Side-chain replacements in a minibinder against an archaeal thioredoxin-like protein

The target is a thioredoxin-like fold domain-containing protein from Archaea.

Target sequence: MAKLEVFTAEPPCPGCLKLLELADKIKEEYGDRIEVVKHIGPCEEFTKCGITVVPAVVIDEKIKLMGVCPSEKTLKTALWEAGA

Starting binder sequence: HLRSMREILRFVRDFLRRVGASKRETERFLREMLREYERLLRMGPRVSSESTANRIYNFGLRRMRREADRAGMPEEEFDDYEAAFFLLVYRRLI

In silico complex, binder last:
Amino acid sequence: MAKLEVFTAEPPCPGCLKLLELADKIKEEYGDRIEVVKHIGPCEEFTKCGITVVPAVVIDEKIKLMGVCPSEKTLKTALWEAGA
Amino acid sequence: HLRSMREILRFVRDFLRRVGASKRETERFLREMLREYERLLRMGPRVSSESTANRIYNFGLRRMRREADRAGMPEEEFDDYEAAFFLLVYRRLI
Repeated sequence: MAKLEVFTAEPPCPGCLKLLELADKIKEEYGDRIEVVKHIGPCEEFTKCGITVVPAVVIDEKIKLMGVCPSEKTLKTALWEAGA
Repeated sequence: HLRSMREILRFVRDFLRRVGASKRETERFLREMLREYERLLRMGPRVSSESTANRIYNFGLRRMRREADRAGMPEEEFDDYEAAFFLLVYRRLI
């Protein structure tokens, strides 16, 4: 089971909104193969994961995509690389 | 590591040529991209390989997306290149 963490501003900008919607779609498709955690607004997890630009994605505390909302194809590729 | 960047630079060069970007601007961008990689390597252990990969990915992707948009490339087609570039960069730099 891979962990997909998404990070956004509060209130979310358009790119952040796209990421939140994408995360929901991916959770629906993957079900129990992944855990999705949403971090909306600054919190301790931003510092722990080294997130300095939103929107951002972290998979299994290893794969980081910061500064852009990835395409669905790229996010699935990243989840595959993580073992999902 | 230089071998890994050669493959990444080749991918970007081939993409920019395919979408009609100028050769002069393409080669200038590739030199900038290599310079950014060398800068990140000089930061040493304070920058993880994951952070380096992410920065190189974003650096190349921004330029490729801009040129793809100028050329009118359909979003679905660009998304295929985006995913391939992600895989290349992360497998070579992580």

All structures and binding effects described here come from computation, not from measurement.

Q: The starting binder is the first template, the design each step builds on and is compared with. Its loop residue Pro45 has no lasting contact with the target. If it carried p.Pro45Arg, would predicted binding get stronger?

A: No, it would stay about the same. Arg45 makes no lasting contact either, which probably explains the indifference. Binder Tyr90 picks up a contact with target Glu81, but the replacement is not kept.

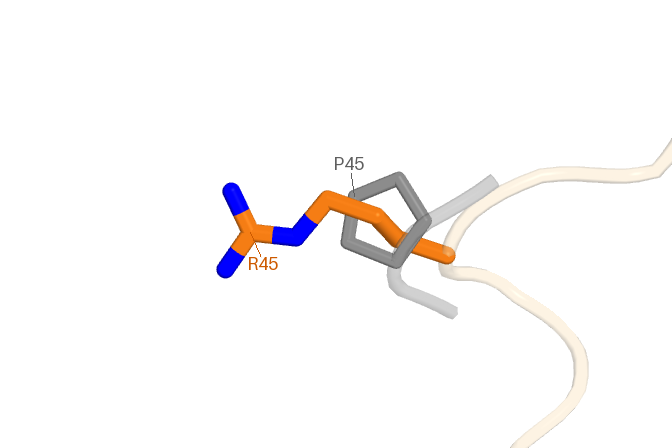
In close-ups the old side chain is gray, the new one orange and target residues blue, though none is near enough to draw for p.Pro45Arg. Here and below, any dashes link polar atoms that lie close in one sampled model; some don't hold up in repeat predictions, and the text doesn't count them.

Q: Binder Glu82, in helix 4, hydrogen-bonds to target Ser71, including its backbone, and to Thr74, which it also rests against. Is the p.Glu82Ser variant predicted to bind less well than the template?

A: Yes, far less well, and it cannot be placed reliably on the target. Serine can form hydrogen bonds but is probably too short to reach these partners. Glu82 stays.

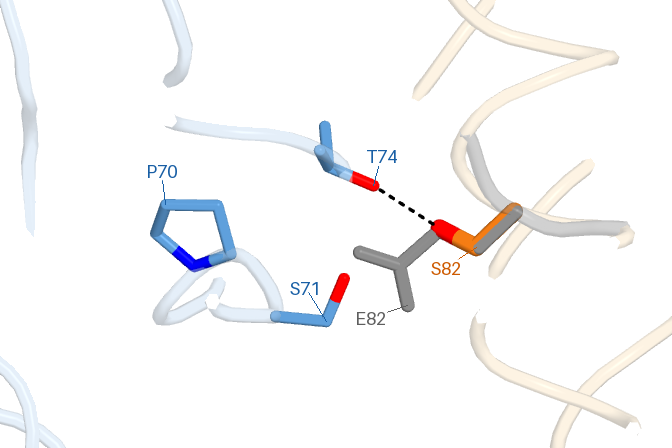
The p.Glu82Ser replacement with target Pro70, Ser71 and Thr74.

Q: Binder Arg91, in helix 4, forms a salt bridge with target Glu81. True or false: p.Arg91Lys would boost predicted affinity.

A: False; predicted affinity stays about level. Lys91 keeps the charge but has no persistent target contact, suggesting that this salt bridge contributes little. The template is unchanged.

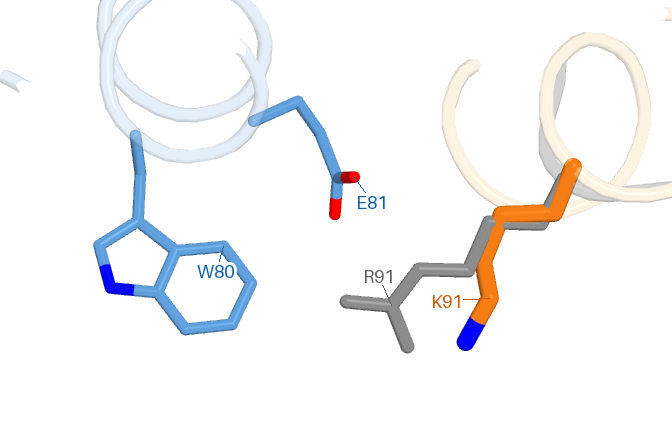
The p.Arg91Lys replacement with target Trp80 and Glu81.

Q: What is the predicted effect on binding of p.Glu82Phe, which puts a ring where the binder hydrogen-bonds to target Ser71 and Thr74?

A: Negative, and strongly so. No convincing complex emerges, likely because the bulky ring cannot supply glutamate's hydrogen bonds. The replacement is dropped.

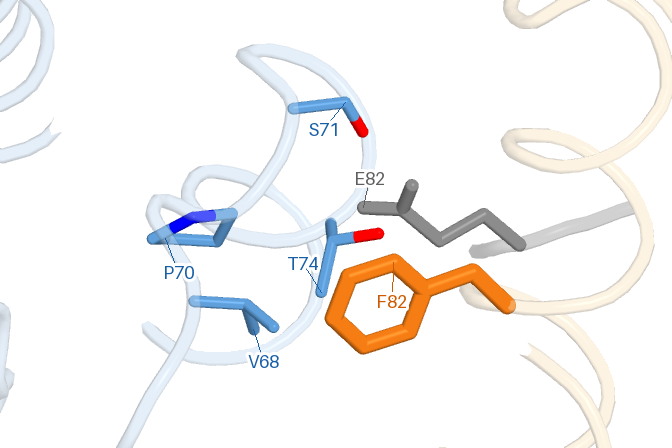
The p.Glu82Phe replacement with target Val68, Pro70, Ser71 and Thr74.

Q: The replacement p.Glu82Leu swaps the same partner of target Ser71 and Thr74 for a nonpolar residue of similar size. Does it leave modelled binding better or worse than the template's?

A: Far worse, with no dependable bound arrangement. Filling the space is apparently not enough without the polar end, and Glu82 remains.

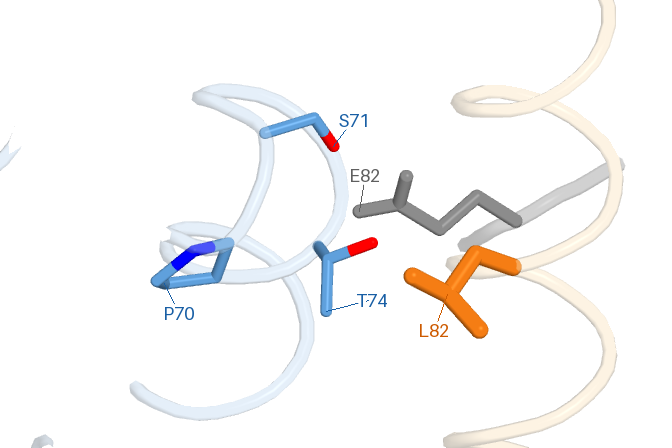
The p.Glu82Leu replacement with target Pro70, Ser71 and Thr74.

Q: Binder Ala83, in helix 4, lies against target Lys73 and hydrogen-bonds through its backbone to Thr74. If the binder carried p.Ala83Asp, would predicted binding get stronger?

A: No, it would stay about the same. Asp83 keeps those contacts and adds a hydrogen bond to target Thr77. Binder Asn54 gains contacts with target Lys62 and Lys64, and binder Asn58 with Lys64, while binder Glu76 and Asp80 give up contacts with target Lys73. Gains and losses may cancel, and the template is unchanged.

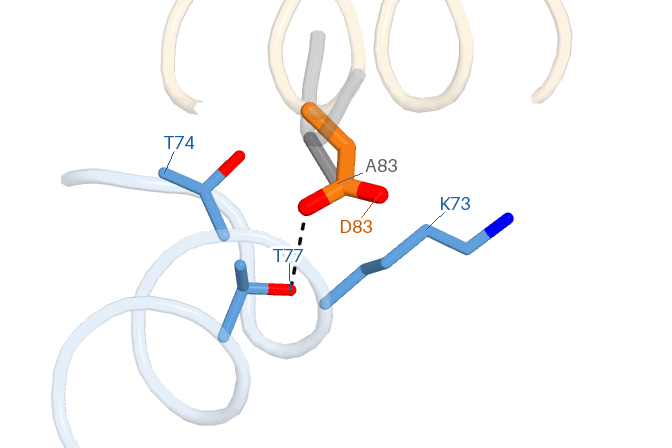
The p.Ala83Asp replacement with target Lys73, Thr74 and Thr77.

Q: Binder Phe86, in helix 4, nestles between the target's strand residues Ile63 and Leu65 and its helix residues Thr74, Thr77 and Ala78. Is the p.Phe86Ile variant expected to bind less well than the template?

A: Yes, much less well, and its position on the target becomes uncertain. Isoleucine is hydrophobic too, but its shorter, branched shape probably cannot span this patch. Phe86 stays.

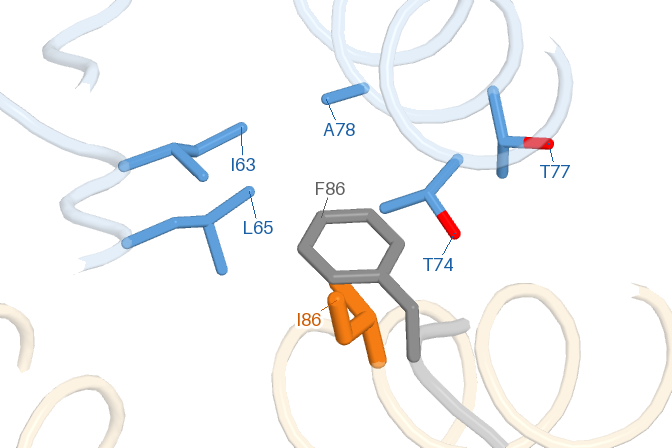
The p.Phe86Ile replacement with target Ile63, Leu65, Thr74, Thr77 and Ala78.

Q: Binder Ala83 touches target Lys73, and its backbone bonds to target Thr74. True or false: p.Ala83Pro would raise computed affinity.

A: False; computed affinity falls sharply, leaving no trustworthy complex. Proline has no backbone amide hydrogen and tends to distort helices, so it may disrupt both the bond to Thr74 and the surrounding turn. It is not kept.

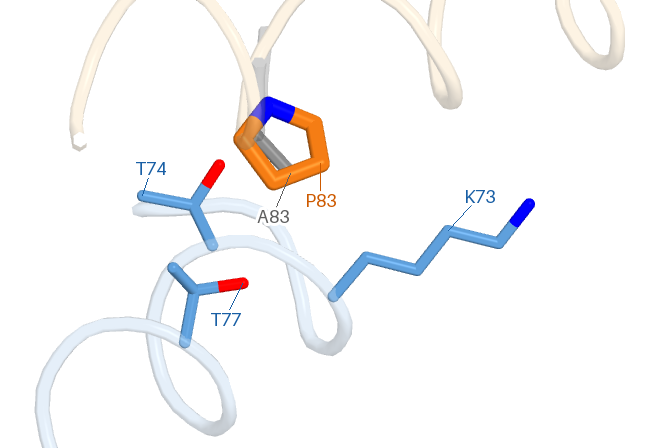
The p.Ala83Pro replacement with target Lys73, Thr74 and Thr77.

Q: With p.Glu82Thr, a hydroxyl stands in for the binder carboxylate that engages target Ser71 and Thr74. What is the modelled effect on binding?

A: Negative, by a wide margin, and the binder has no reliable placement. Serine, phenylalanine, leucine and threonine all fare badly here, suggesting that the site needs both glutamate's reach and its hydrogen-bond acceptors. The template keeps Glu82.

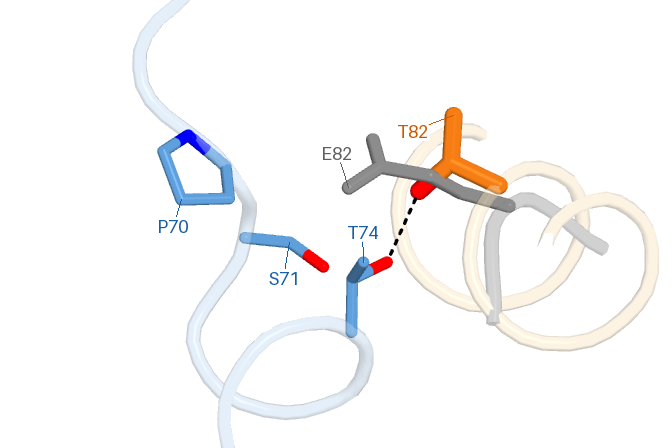
The p.Glu82Thr replacement with target Pro70, Ser71 and Thr74.

Q: The binder's Phe86 ring covers target Ile63, Leu65, Thr74, Thr77 and Ala78. Does p.Phe86Val leave predicted binding better or worse than the template's?

A: Worse, and the bound structure is too uncertain to read contacts from. Like isoleucine, valine probably covers too little of the patch, and branching near the backbone suits a helix poorly. The ring is retained.

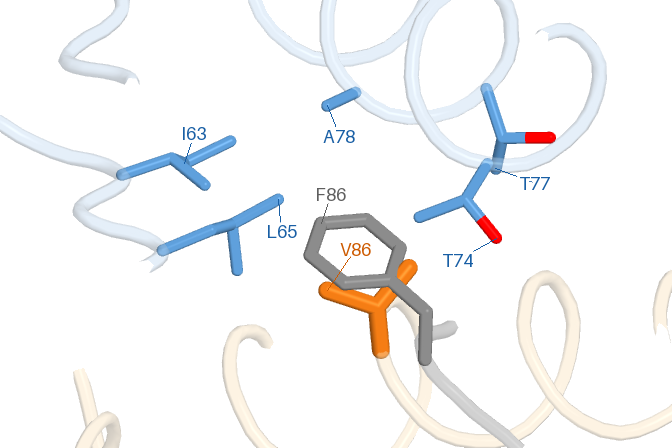
The p.Phe86Val replacement with target Ile63, Leu65, Thr74, Thr77 and Ala78.

Q: Binder Tyr90, in helix 4, leans on target Ile63 and Leu65 and hydrogen-bonds to the backbone of Lys64. If the binder carried p.Tyr90Arg, would predicted binding get stronger?

A: Yes, much stronger. Arg90 gives up the Lys64 and Leu65 contacts but still lies against Ile63, and it forms a salt bridge with target Glu81. Binder Asn54 gains a hydrogen bond to the backbone of target Lys62 and contacts with Ile63 and Lys64, while binder Glu76 and Asp80 lose contacts with target Lys73. Arginine likely fits because its long stem suits a nonpolar neighbor and its charged tip an acidic one. This variant becomes the template.

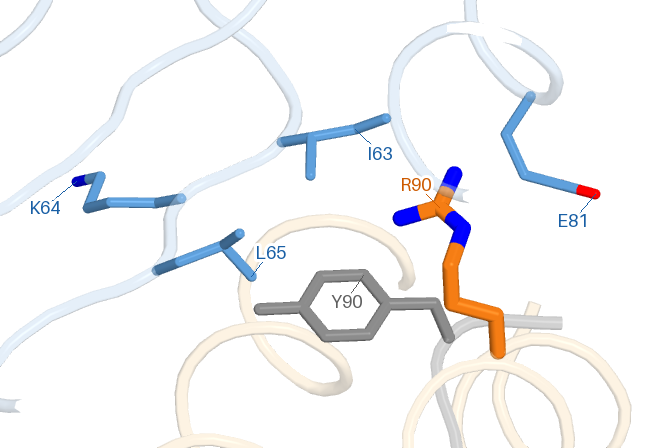
The p.Tyr90Arg replacement with target Ile63, Lys64, Leu65 and Glu81.

Q: In this template, Glu50 of binder helix 3 sits against target Lys62. Is the p.Glu50Arg variant predicted to bind less well?

A: Yes, far less well, with no well-defined complex. Turning a negative charge positive beside a lysine plausibly creates repulsion. Glu50 stays.

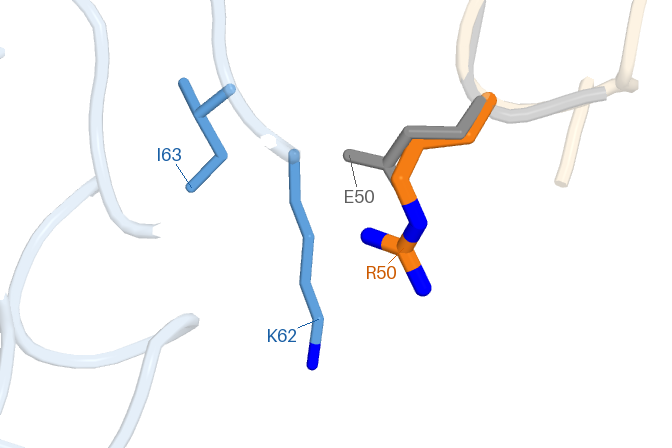
The p.Glu50Arg replacement with target Lys62 and Ile63.

Q: Binder Asn54, in helix 3, hydrogen-bonds to the target backbone at Lys62 and Lys64 and fits against Ile63 and Lys64. True or false: p.Asn54Asp would boost expected affinity.

A: False; expected affinity drops steeply. Asp54 only grazes target Lys64, Leu65 and Met66, and binder Asn58 loses its bond to the Lys64 backbone. An amide both donates and accepts hydrogen bonds, whereas a carboxylate only accepts, probably a poor match for this strand. The replacement is dropped.

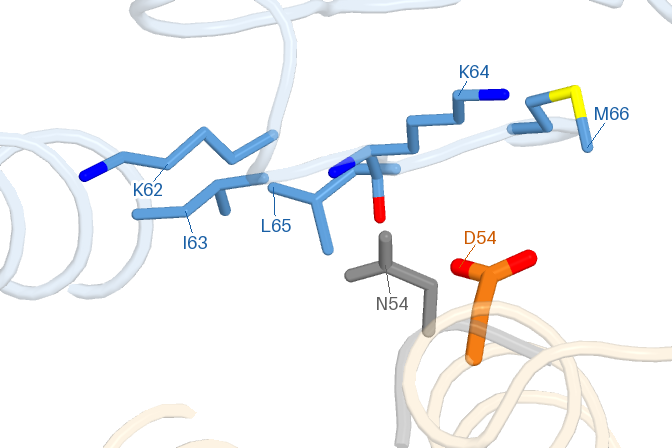
The p.Asn54Asp replacement with the target strand from Lys62 to Met66.

Q: What is the predicted effect on binding of p.Asn54Tyr, which exchanges that amide, bonded to target Lys62 and Lys64, for an aromatic side chain?

A: Negative, and heavily so. Tyr54 makes only glancing contact with target Lys64. Binder Asn58 loses its bond to that residue's backbone, and binder Glu75 its salt bridge with target Lys18. The ring seems too large to stand in for the amide, and Asn54 remains.

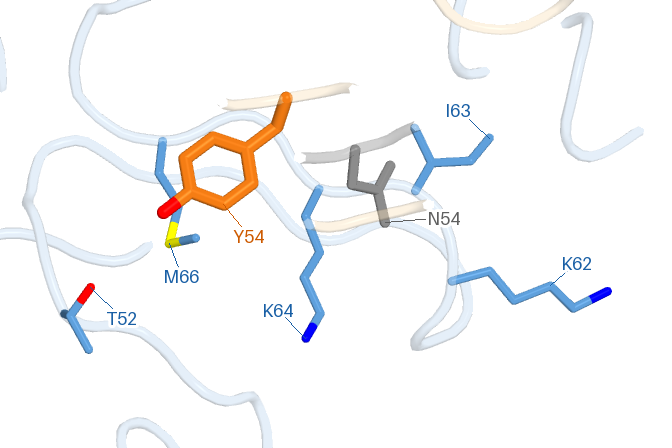
The p.Asn54Tyr replacement with target Thr52, Lys62, Ile63, Lys64 and Met66.

Q: One turn along helix 3, binder Asn58 hydrogen-bonds to the backbone of target Lys64 and Met66 and touches Leu65 and Met66. Does p.Asn58Asp leave computed binding better or worse than the template's?

A: Worse. Asp58 merely brushes Met66, and binder Asn54 loses contact with target Ile63. As at position 54, the strand appears to favor a neutral group able to donate a hydrogen bond. Asn58 stays.

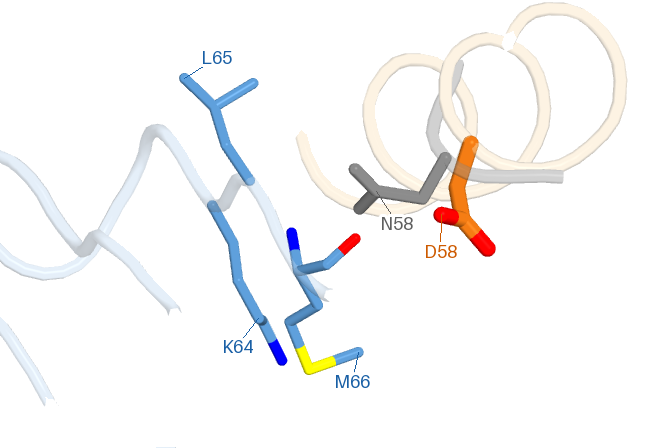
The p.Asn58Asp replacement with target Lys64, Leu65 and Met66.

Q: Binder Leu87, in helix 4, rests against target Thr77 and Glu81. If the binder carried p.Leu87Tyr, would modelled binding get stronger?

A: No, it would weaken instead. Despite its size, Tyr87 keeps only a faint contact with Glu81. The rigid ring may be unable to settle where leucine does, and it is not kept.

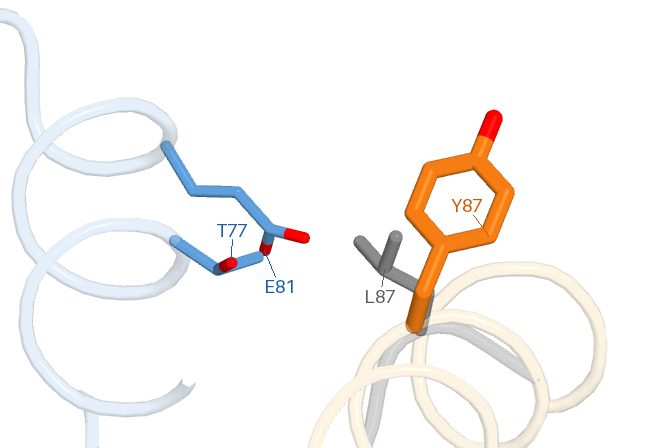
The p.Leu87Tyr replacement with target Thr77 and Glu81.

Q: Binder Ala83 still contacts target Lys73 and, through its backbone, Thr74. With Arg90 now in place, is the p.Ala83Asp variant predicted to bind less well than the template?

A: No, it is predicted to bind better. Asp83 again keeps alanine's contacts and adds a hydrogen bond to target Thr77. Binder Leu61 gains contact with target Val68, while binder Leu87 loses touch with target Glu81. The Lys73 contacts that this replacement cost in the earlier step are already gone, which may let the new bond count as a net gain. The template now carries p.Ala83Asp + p.Tyr90Arg.

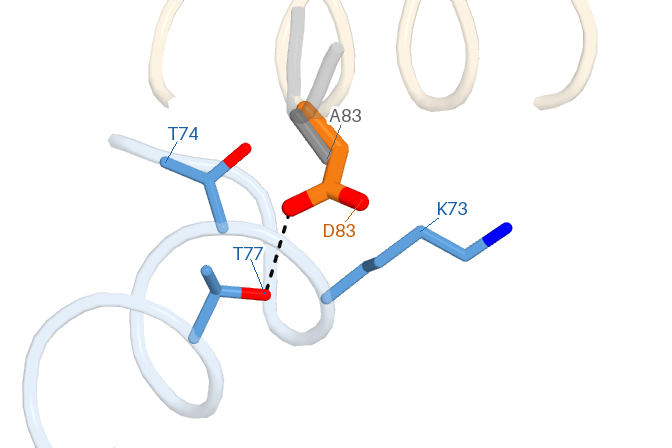
The p.Ala83Asp replacement with target Lys73, Thr74 and Thr77.

Q: Binder Tyr57, in helix 3, presses against target Leu65. True or false: p.Tyr57Met would increase predicted affinity.

A: False; predicted affinity goes down. Met57 scarcely reaches Leu65, binder Phe86 loses its own contact with that residue, and binder Leu61 parts from target Val68. The broad ring probably supports this nonpolar cluster better than a flexible chain does. Tyr57 stays.

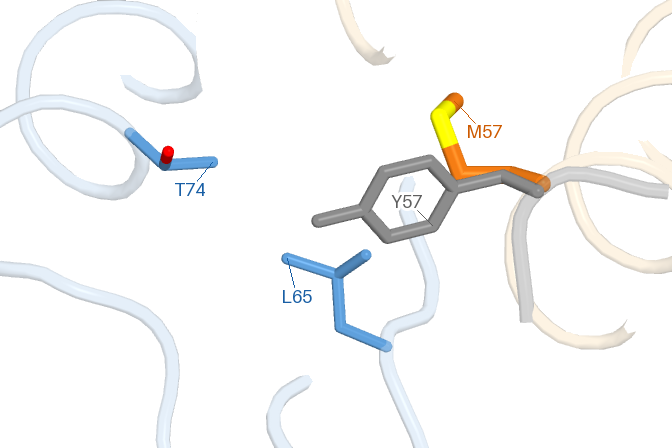
The p.Tyr57Met replacement with target Leu65 and Thr74.

Q: Binder Ser51, in helix 3, has no consistent contact with the target. What is the computed effect of p.Ser51Glu on binding?

A: Positive. Glu51 forms a salt bridge with target Lys64, likely because the longer, acidic side chain reaches a charge that serine cannot. The replacement joins the template.

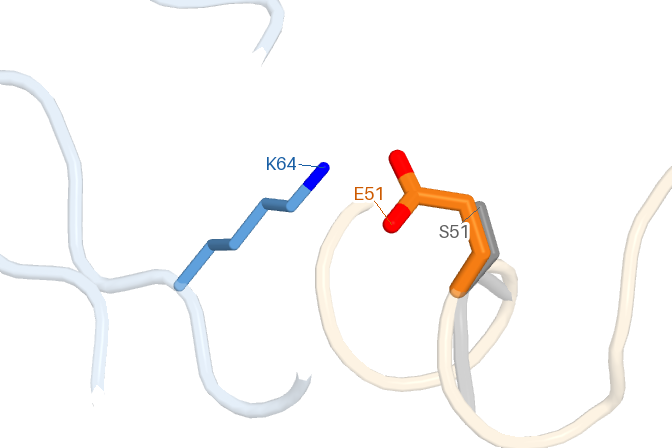
The p.Ser51Glu replacement with target Lys64.

The best design of the series carries p.Ser51Glu + p.Ala83Asp + p.Tyr90Arg. It is predicted to bind far better than the starting binder, and its interface is modelled with confidence.

Final binder sequence: HLRSMREILRFVRDFLRRVGASKRETERFLREMLREYERLLRMGPRVSSEETANRIYNFGLRRMRREADRAGMPEEEFDDYEDAFFLLVRRRLI

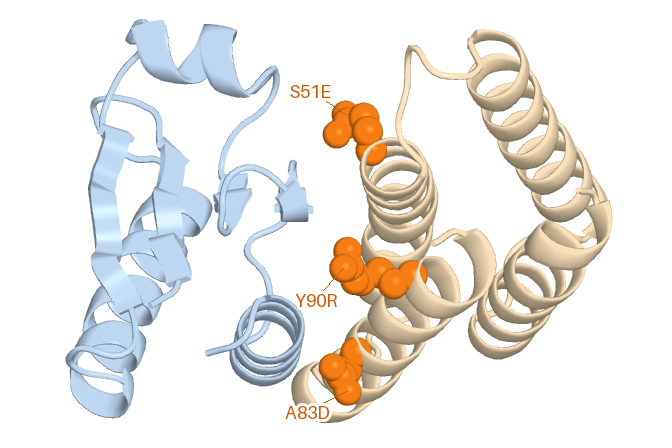
The final complex, with the target pale blue, the binder pale orange and the side chains of p.Ser51Glu + p.Ala83Asp + p.Tyr90Arg as orange spheres.

The predictions favor a binder that engages this target through helices 3 and 4. On helix 3, they favor asparagine amides at 54 and 58 to hydrogen-bond with the backbone of the target strand from Lys62 to Met66. Glutamates at 50 and 51 suit that strand's lysines, and tyrosine at 57 covers target Leu65.

On helix 4, they favor glutamate at 82 for target Ser71 and Thr74, and phenylalanine at 86 across the patch between the target's strand and helix. Leucine at 87 suits target Thr77, and arginine at 90 serves both target Ile63 and Glu81. With that arginine present, aspartate at 83 helps too. Binder positions 45 and 91 appear to matter little, judging from one replacement each.

The predictions argue against shortening Glu82 or making it nonpolar, shrinking Phe86 to a branched side chain, and trading the ring at 57 for methionine. They also disfavor proline at 83, arginine at 50, aspartate at 54 or 58, and tyrosine at 54 or 87.